How does a small helical protein recognize a surface where carboxylates, which are costly to strip of water, lie beside aromatic rings and other nonpolar groups? This is the problem posed by a site made of strands and loops on the target, an Imm1 family immunity protein from Actinokineospora inagensis.

Target sequence: MTFATAYYSRVHESVGIPLASAEELDALLVDLSTQPYPIAVQVYFEDDPTTPEFAIGVDRDHGVLYHSGRSHHGIWYSHDPTTSTAGVTEYENMDTPVEMPDSARLPLTQIRAAAAEFFHSRGDRPTSIAWREQT

Starting minibinder, 65 residues long: MIRLKNVSYRIQIRLERIFRLVEFVGDEKARKIFEKYIEKLKKAPIKEQDRIVHELRQEIFDYLQ

In silico complex, binder last:
């Protein structure tokens, strides 16, 4: 059985929420976009001990991506090449805020498509958006 | 897997995933790398914990290569 686990709320603690398809991940992102505050989700593939780390921040009609995997060492965030902002936004994740760069913000439609790409490739870094490494 | 009392659930989840990676590697050096970073985390302020976890993950992946 091949599925991922999502973590975003303290309520599900270490159990998480199973995601059996890219459509279930997408539905989660849409649901989180209706919240009045930024929320981040961590996603891991359950049957892969080398699974990439993938985090999705959702803030209404925008979002951010974080990816760290075997083929792309380091810390990588999505990137809006048209922005010059240097700020950060706090996203809630399991009772702890996590800061993600405002230069990583993209329209939610692009974030959702990239998340589906991540799921279908079983963890590869999405290619439909630009990335920038944090050094 | 050791449960650390000074870390958030988010950090604990990240550590549990790295521990699965260490178990997959299955040798003493990977375990010693993991233990070294666990000792660092026990004394680390919250604002440093994400960086330390990232360094741990990178060191394990670098060891695999």
């Amino acid at each position: 059985m091949t599925f991922a686990t999502a973590y975003y709320s303290r309520v599900h603690e270490s159990v998480g929420i199973p995601l059996a398809s890219a459509e279930e991940l997408d539905a989660l992102l849409v649901d989180l976009s209706t919240q009045p505050y930024p929320i981040a989700v961590q996603v891991y593939f359950e049957d892969d001990p080398t699974t990439p780390e993938f985090a999705i921040g959702v803030d209404r009609d925008h979002g951010v991506l974080y990816h760290s995997g075997r083929s792309h060492h380091g810390i990588w965030y999505s990137h809006d090449p048209t922005t010059s902002t240097a700020g950060v936004t706090e996203y809630e994740n399991m009772d702890t805020p996590v800061e993600m760069p405002d230069s990583a913000r993209l329209p939610l439609t692009q974030i959702r498509a990239a998340a589906a790409e991540f799921f279908h490739s079983r963890g590869d870094r999405p290619t439909s958006i630009a990335w920038r490494e944090q050094t | 897997m050791i449960r650390l009392k000074n870390v958030s659930y988010r950090i604990q989840i990240r550590l549990e995933r790295i521990f699965r990676l260490v178990e997959f590697v299955g040798d003493e050096k990977a375990r010693k790398i993991f233990e070294k970073y666990i000792e660092k985390l026990k004394k680390a302020p919250i604002k440093e914990q994400d960086r330390i976890v990232h360094e741990l993950r990178q060191e394990i992946f670098d060891y695999l290569q």

The binder meets the site mainly through helices 1 and 3. Every complex here is a computed model, so structures and outcomes alike are predictions, not measurements. Each round makes substitutions in the best binder so far, called the reference, and is compared with it.

## Round 1: p.Ile13Ala

In helix 1, p.Ile13Ala scores far below the reference. Isoleucine nestles against target Tyr7, Ser14 and Met94, whereas alanine only grazes target Glu13 and Met94. The methyl group is probably too small to cover this patch, and new contacts elsewhere, including a salt bridge from binder Arg3 to target Glu13, do not compensate.

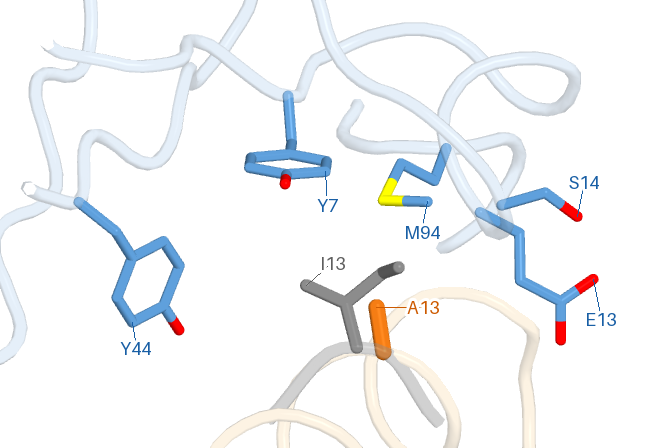
The p.Ile13Ala substitution, with the old side chain gray, the new one orange, and target residues including Tyr7, Ser14 and Met94 blue. Dashes in these pictures mark polar contacts in a single prediction; the discussion ignores those that don't recur across predictions.

## Round 2: p.Arg17Ala/p.Arg57His

With one substitution in each contacting helix, p.Arg17Ala/p.Arg57His scores about level with the reference and is not kept. Ala17 still touches target Tyr44 but loses arginine's hydrogen bond to Tyr7 and salt bridge to Glu46. His57 retains contact with target Glu53 and a hydrogen bond to Ser68, losing those to the target backbone. Either the lost bonds add little, or new ones from binder Tyr9 and Arg10 offset them.

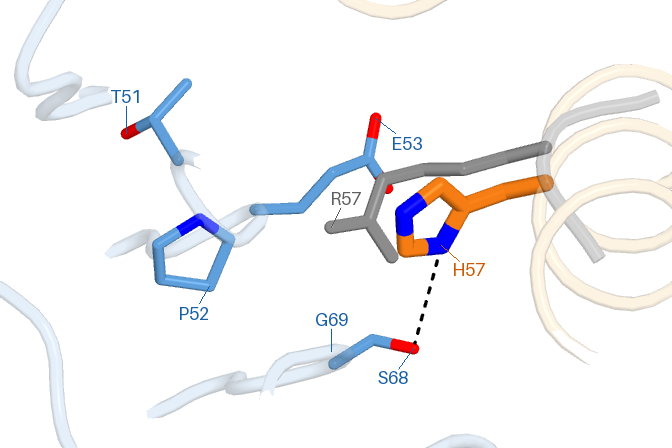
The p.Arg57His substitution beside target Thr51, Glu53 and Ser68.

## Round 3: p.Arg20Lys/p.Phe61Val

The pair p.Arg20Lys/p.Phe61Val roughly ties the reference, which stays. In helix 1, lysine preserves the positive charge and the salt bridge to target Glu46. In helix 3, valine gives up the ring's contacts with target Thr50 and Arg70, suggesting that they contribute little.

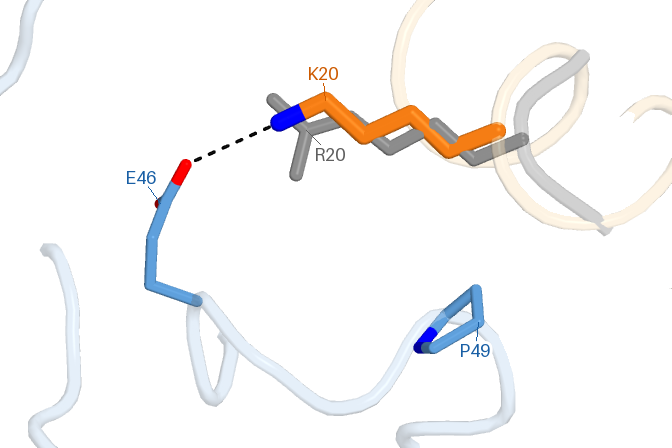
The p.Arg20Lys substitution with target Glu46 and Pro49.

## Round 4: p.Arg14Tyr/p.His54Tyr

Introducing two tyrosines, p.Arg14Tyr/p.His54Tyr, puts the design far below the reference. In helix 1, Tyr14 lies against target Tyr44 and Glu53 but cannot reproduce arginine's salt bridge to Glu53. In helix 3, Tyr54 adds hydrogen bonds to target His73 and the Gly74 backbone. The lost charge pair is a plausible cause, although the binder also shifts on the target and the two substitutions cannot be separated.

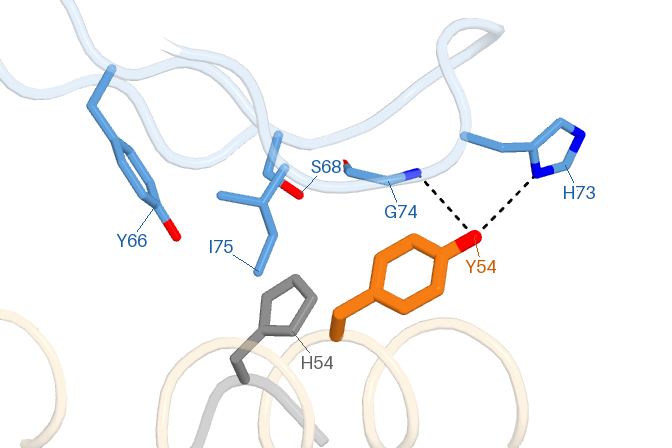
The p.His54Tyr substitution near target His73, Gly74 and Ile75.

## Round 5: p.Glu16Val

The helix 1 variant p.Glu16Val scores on a par with the reference and is set aside. Glutamate only brushes target Ser14, and valine finds no lasting partner. A position so peripheral apparently tolerates trading a charge for a nonpolar branch.

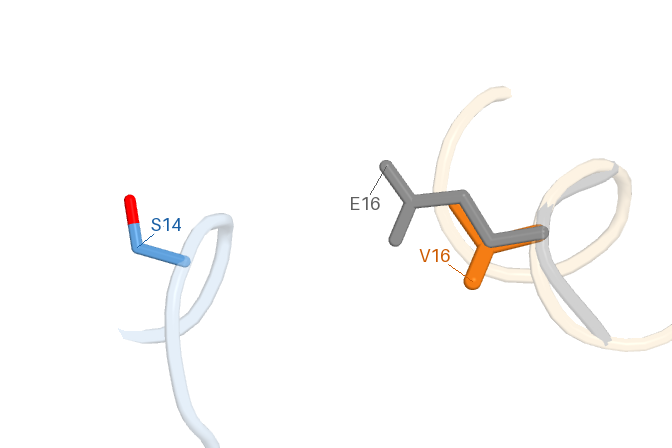
The p.Glu16Val substitution and target Ser14.

## Round 6: p.Phe24Met

Further along helix 1, p.Phe24Met scores about the same as the reference, so phenylalanine stays. The ring rests on target Pro49 and Thr50, while methionine reaches only Pro49. A flexible nonpolar chain seems adequate against this loop.

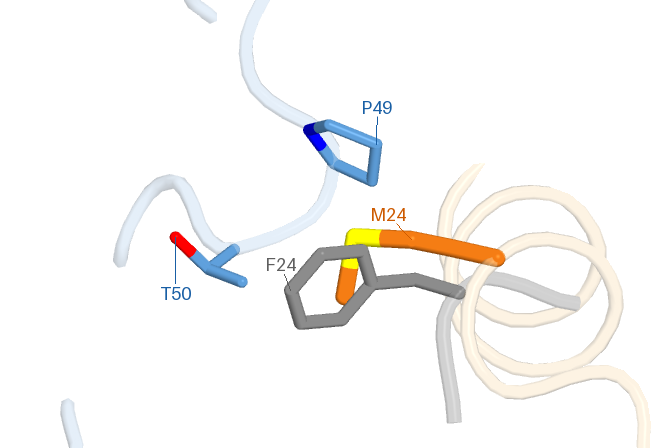
The p.Phe24Met substitution beside target Pro49 and Thr50.

## Round 7: p.Arg17Phe

The design carrying p.Arg17Phe in helix 1 scores above the reference and replaces it. Arginine's hydrogen bond to target Tyr7 and salt bridge to Glu46 give way to a ring seated among target Tyr7, Tyr44, Glu46 and Thr51. Binder Ile13 also gains contact with target Tyr44, and binder Arg57 forms a salt bridge to target Glu53.

A nearby carboxylate need not call for a positive partner. Phenylalanine probably suits the neighboring tyrosines while avoiding the cost of partly burying a charge.

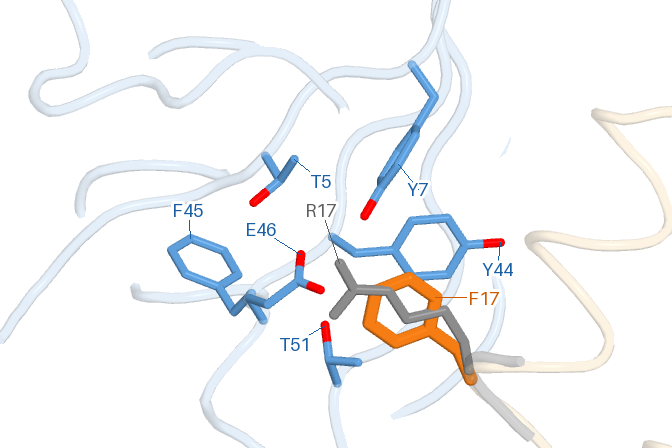
The p.Arg17Phe substitution among target Tyr7, Tyr44, Glu46 and Thr51.

## Round 8: p.Arg14Gln

On its own, p.Arg14Gln scores far below the new reference. Arginine lies along target Glu53 and pairs with its charge; the shorter, neutral glutamine scarcely reaches target Gln42, Tyr44 and Glu53. This round isolates position 14 and supports the inference that its salt bridge matters.

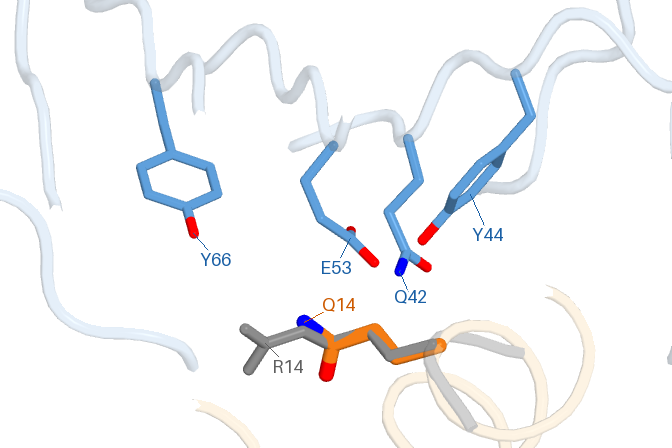
The p.Arg14Gln substitution with target Gln42, Tyr44 and Glu53.

## Round 9: p.Phe17Thr

With p.Phe17Thr, the design falls below the reference. Threonine keeps contact with target Tyr44 but loses the ring's reach to Tyr7, Glu46 and Thr51. Reduced coverage is the likely reason, and threonine's branching near the backbone is also generally unfavorable in helices.

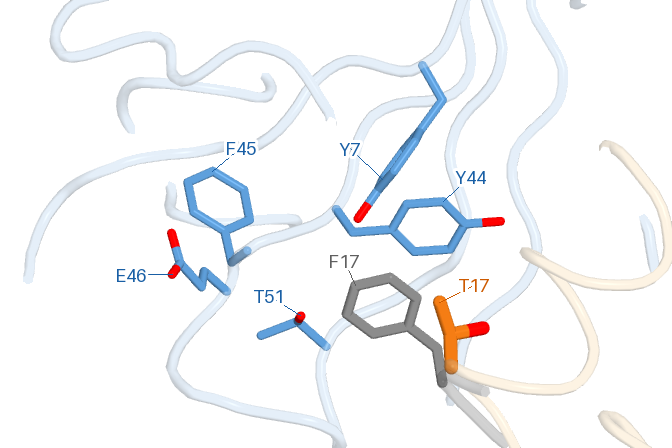
The p.Phe17Thr substitution near target Tyr7, Tyr44, Glu46 and Thr51.

## Round 10: p.Ile13Gly/p.Phe17Asp

Together, p.Ile13Gly/p.Phe17Asp score far below the reference. The original side chains, a helical turn apart, both lean on target Tyr7 and Tyr44. The variant cannot be placed reliably, so its contacts are unknown. Plausibly, glycine removes nonpolar surface and loosens the helix, while aspartate brings a like charge toward target Glu46.

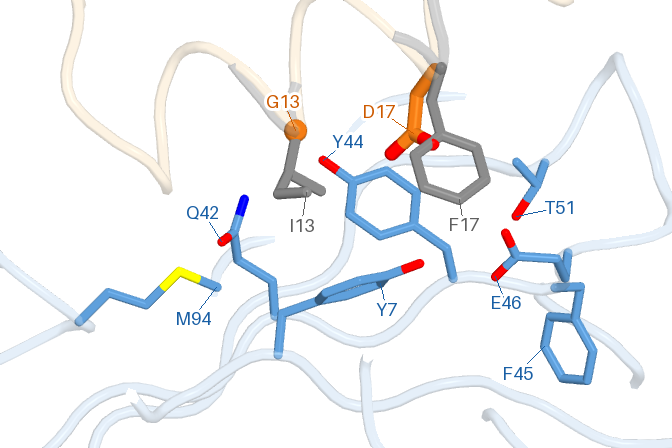
The p.Ile13Gly/p.Phe17Asp variant laid onto the reference pose, with target Tyr7, Tyr44, Glu46 and Met94.

## Round 11: p.Tyr9Ser/p.Ile13Gly

Another helix 1 pair, p.Tyr9Ser/p.Ile13Gly, lands far below the reference. Ser9 hydrogen bonds to target Glu13 and still touches Met94, but tyrosine's contacts with target Arg10 and Asp95 disappear. Gly13 makes no persistent contact. Round 1 suggests that losing isoleucine could suffice to explain the drop, leaving the share of position 9 unresolved.

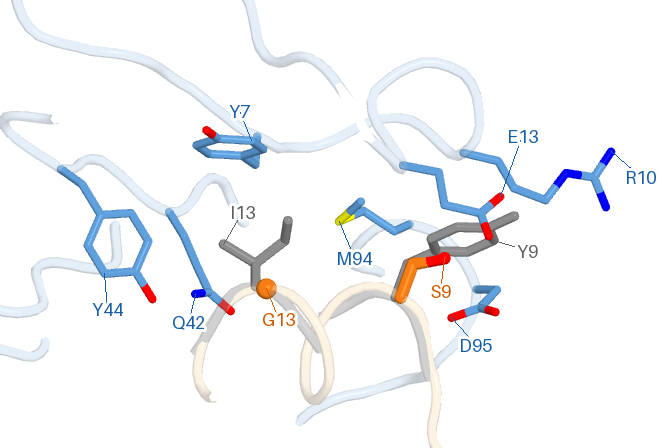
The p.Tyr9Ser/p.Ile13Gly substitutions with target Tyr7, Glu13, Met94 and Asp95.

## Round 12: p.His54Phe

In helix 3, p.His54Phe scores about even with the reference and is not carried forward. Phenylalanine keeps histidine's contact with target Ile75 and adds Gly74, while binder Arg57 loses its salt bridge to target Glu53. Histidine's ring nitrogens appear dispensable, though gains and losses may simply cancel.

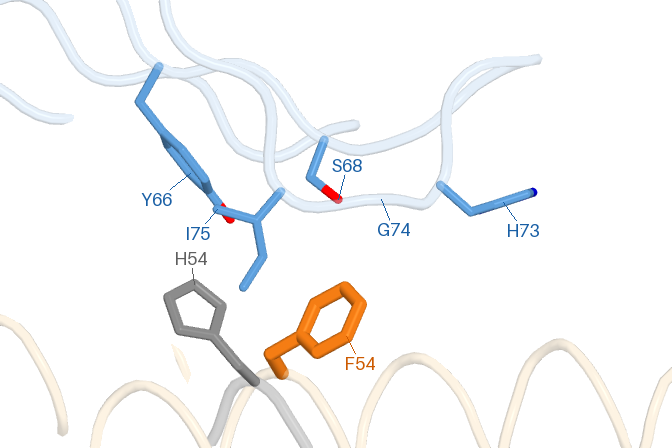
The p.His54Phe substitution beside target Gly74 and Ile75.

## Round 13: p.Arg14Leu/p.Arg20Glu

The combination p.Arg14Leu/p.Arg20Glu scores far below the reference, and no dependable arrangement of the complex emerges. In the reference, binder Arg14 and Arg20 pair with target Glu53 and Glu46, respectively. Leucine cannot form a salt bridge, and glutamate may repel the acidic loop around target Glu46. Either or both could be responsible.

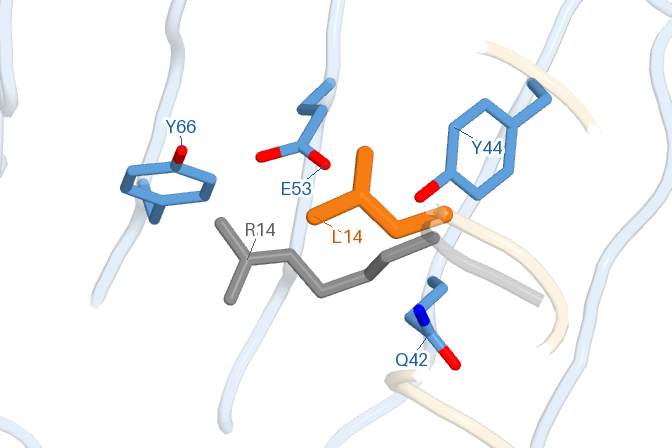
The p.Arg14Leu substitution, laid onto the reference pose, near target Tyr44, Glu53 and Tyr66.

## Round 14: p.Arg20Tyr/p.Leu21Phe

Changing neighbors in helix 1, p.Arg20Tyr/p.Leu21Phe, lifts the design above the reference, and both substitutions are kept. Tyr20 abandons arginine's bonds to target Glu46 and lies against Asp48 and Pro49. Phe21 retains leucine's contact with target Thr50 and extends to Pro49. Aromatic faces often associate well with proline rings, which may explain the gain, but neither substitution is tested alone.

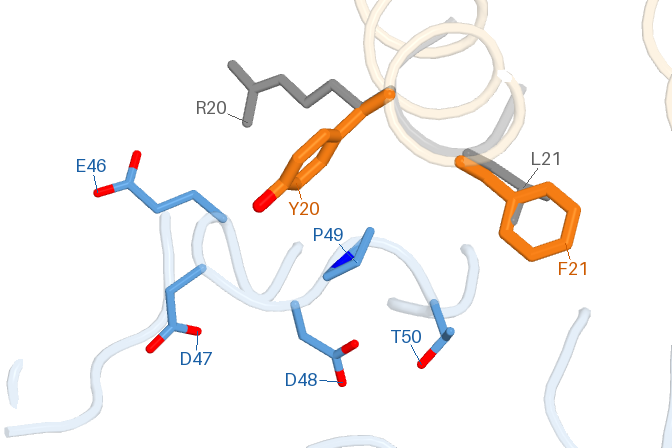
The p.Arg20Tyr/p.Leu21Phe substitutions along target Glu46, Asp48, Pro49 and Thr50.

## Round 15: p.His54Leu

The p.His54Leu variant scores below the updated reference. Histidine here spans target Gly74 and Ile75, whereas leucine touches only Ile75, and several helix 1 contacts rearrange. Given the tolerance of phenylalanine earlier, a flat ring may fit this loop better than a branched chain.

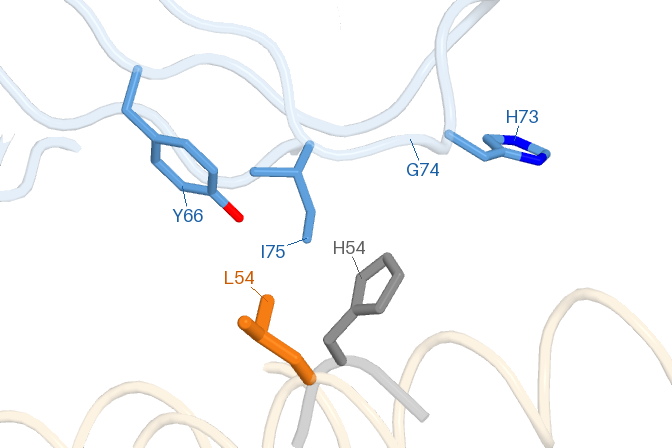
The p.His54Leu substitution with target His73, Gly74 and Ile75.

## Round 16: p.Arg57Asp

Reversing a charge in helix 3 with p.Arg57Asp leaves the design far below the reference. Arginine forms a salt bridge to target Glu53 and hydrogen bonds to the side chain and backbone of Ser68; the variant's placement is too uncertain to assign contacts. Since histidine is tolerated in round 2, repulsion from target Glu53 or aspartate's short reach is a likelier cause than the loss of arginine alone.

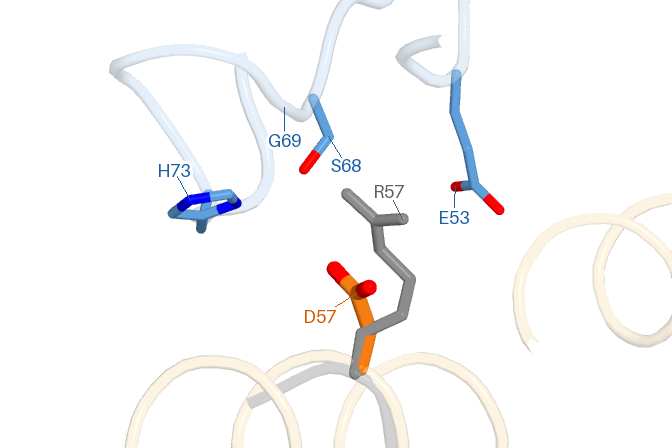
The p.Arg57Asp substitution, laid onto the reference pose, beside target Glu53 and Ser68.

## What the target asks of a binder

The best design comes from round 14, carries p.Arg17Phe/p.Arg20Tyr/p.Leu21Phe, and scores far above the start, with a confidently predicted interface.

Final sequence: MIRLKNVSYRIQIRLEFIFYFVEFVGDEKARKIFEKYIEKLKKAPIKEQDRIVHELRQEIFDYLQ

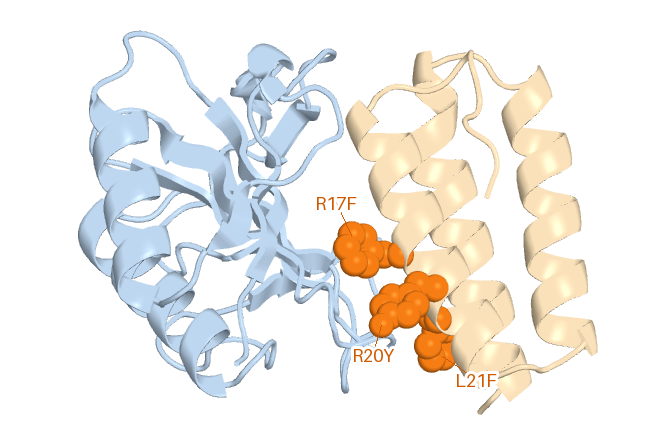
The whole final complex, with the target pale blue, the binder pale orange, and side chains that differ from the start as orange spheres.

The predictions favor a nonpolar stripe along binder helix 1: a bulky side chain such as isoleucine at 13 and phenylalanine at 17 against target Tyr7 and Tyr44, followed by an aromatic pair at 20 and 21 over target Pro49. Beside this stripe, they favor binder Arg14 paired with target Glu53, a hydrogen-bonding residue such as arginine at 57 facing target Ser68, and histidine or phenylalanine at 54 against target Ile75.

Binder positions 16, 24 and 61 appear more forgiving, on limited evidence. For predicted binding, the changes to avoid are shrinking residue 13, replacing the ring at 17 with a small polar group, removing arginine from 14, placing leucine at 54, and pointing a carboxylate toward target Glu53.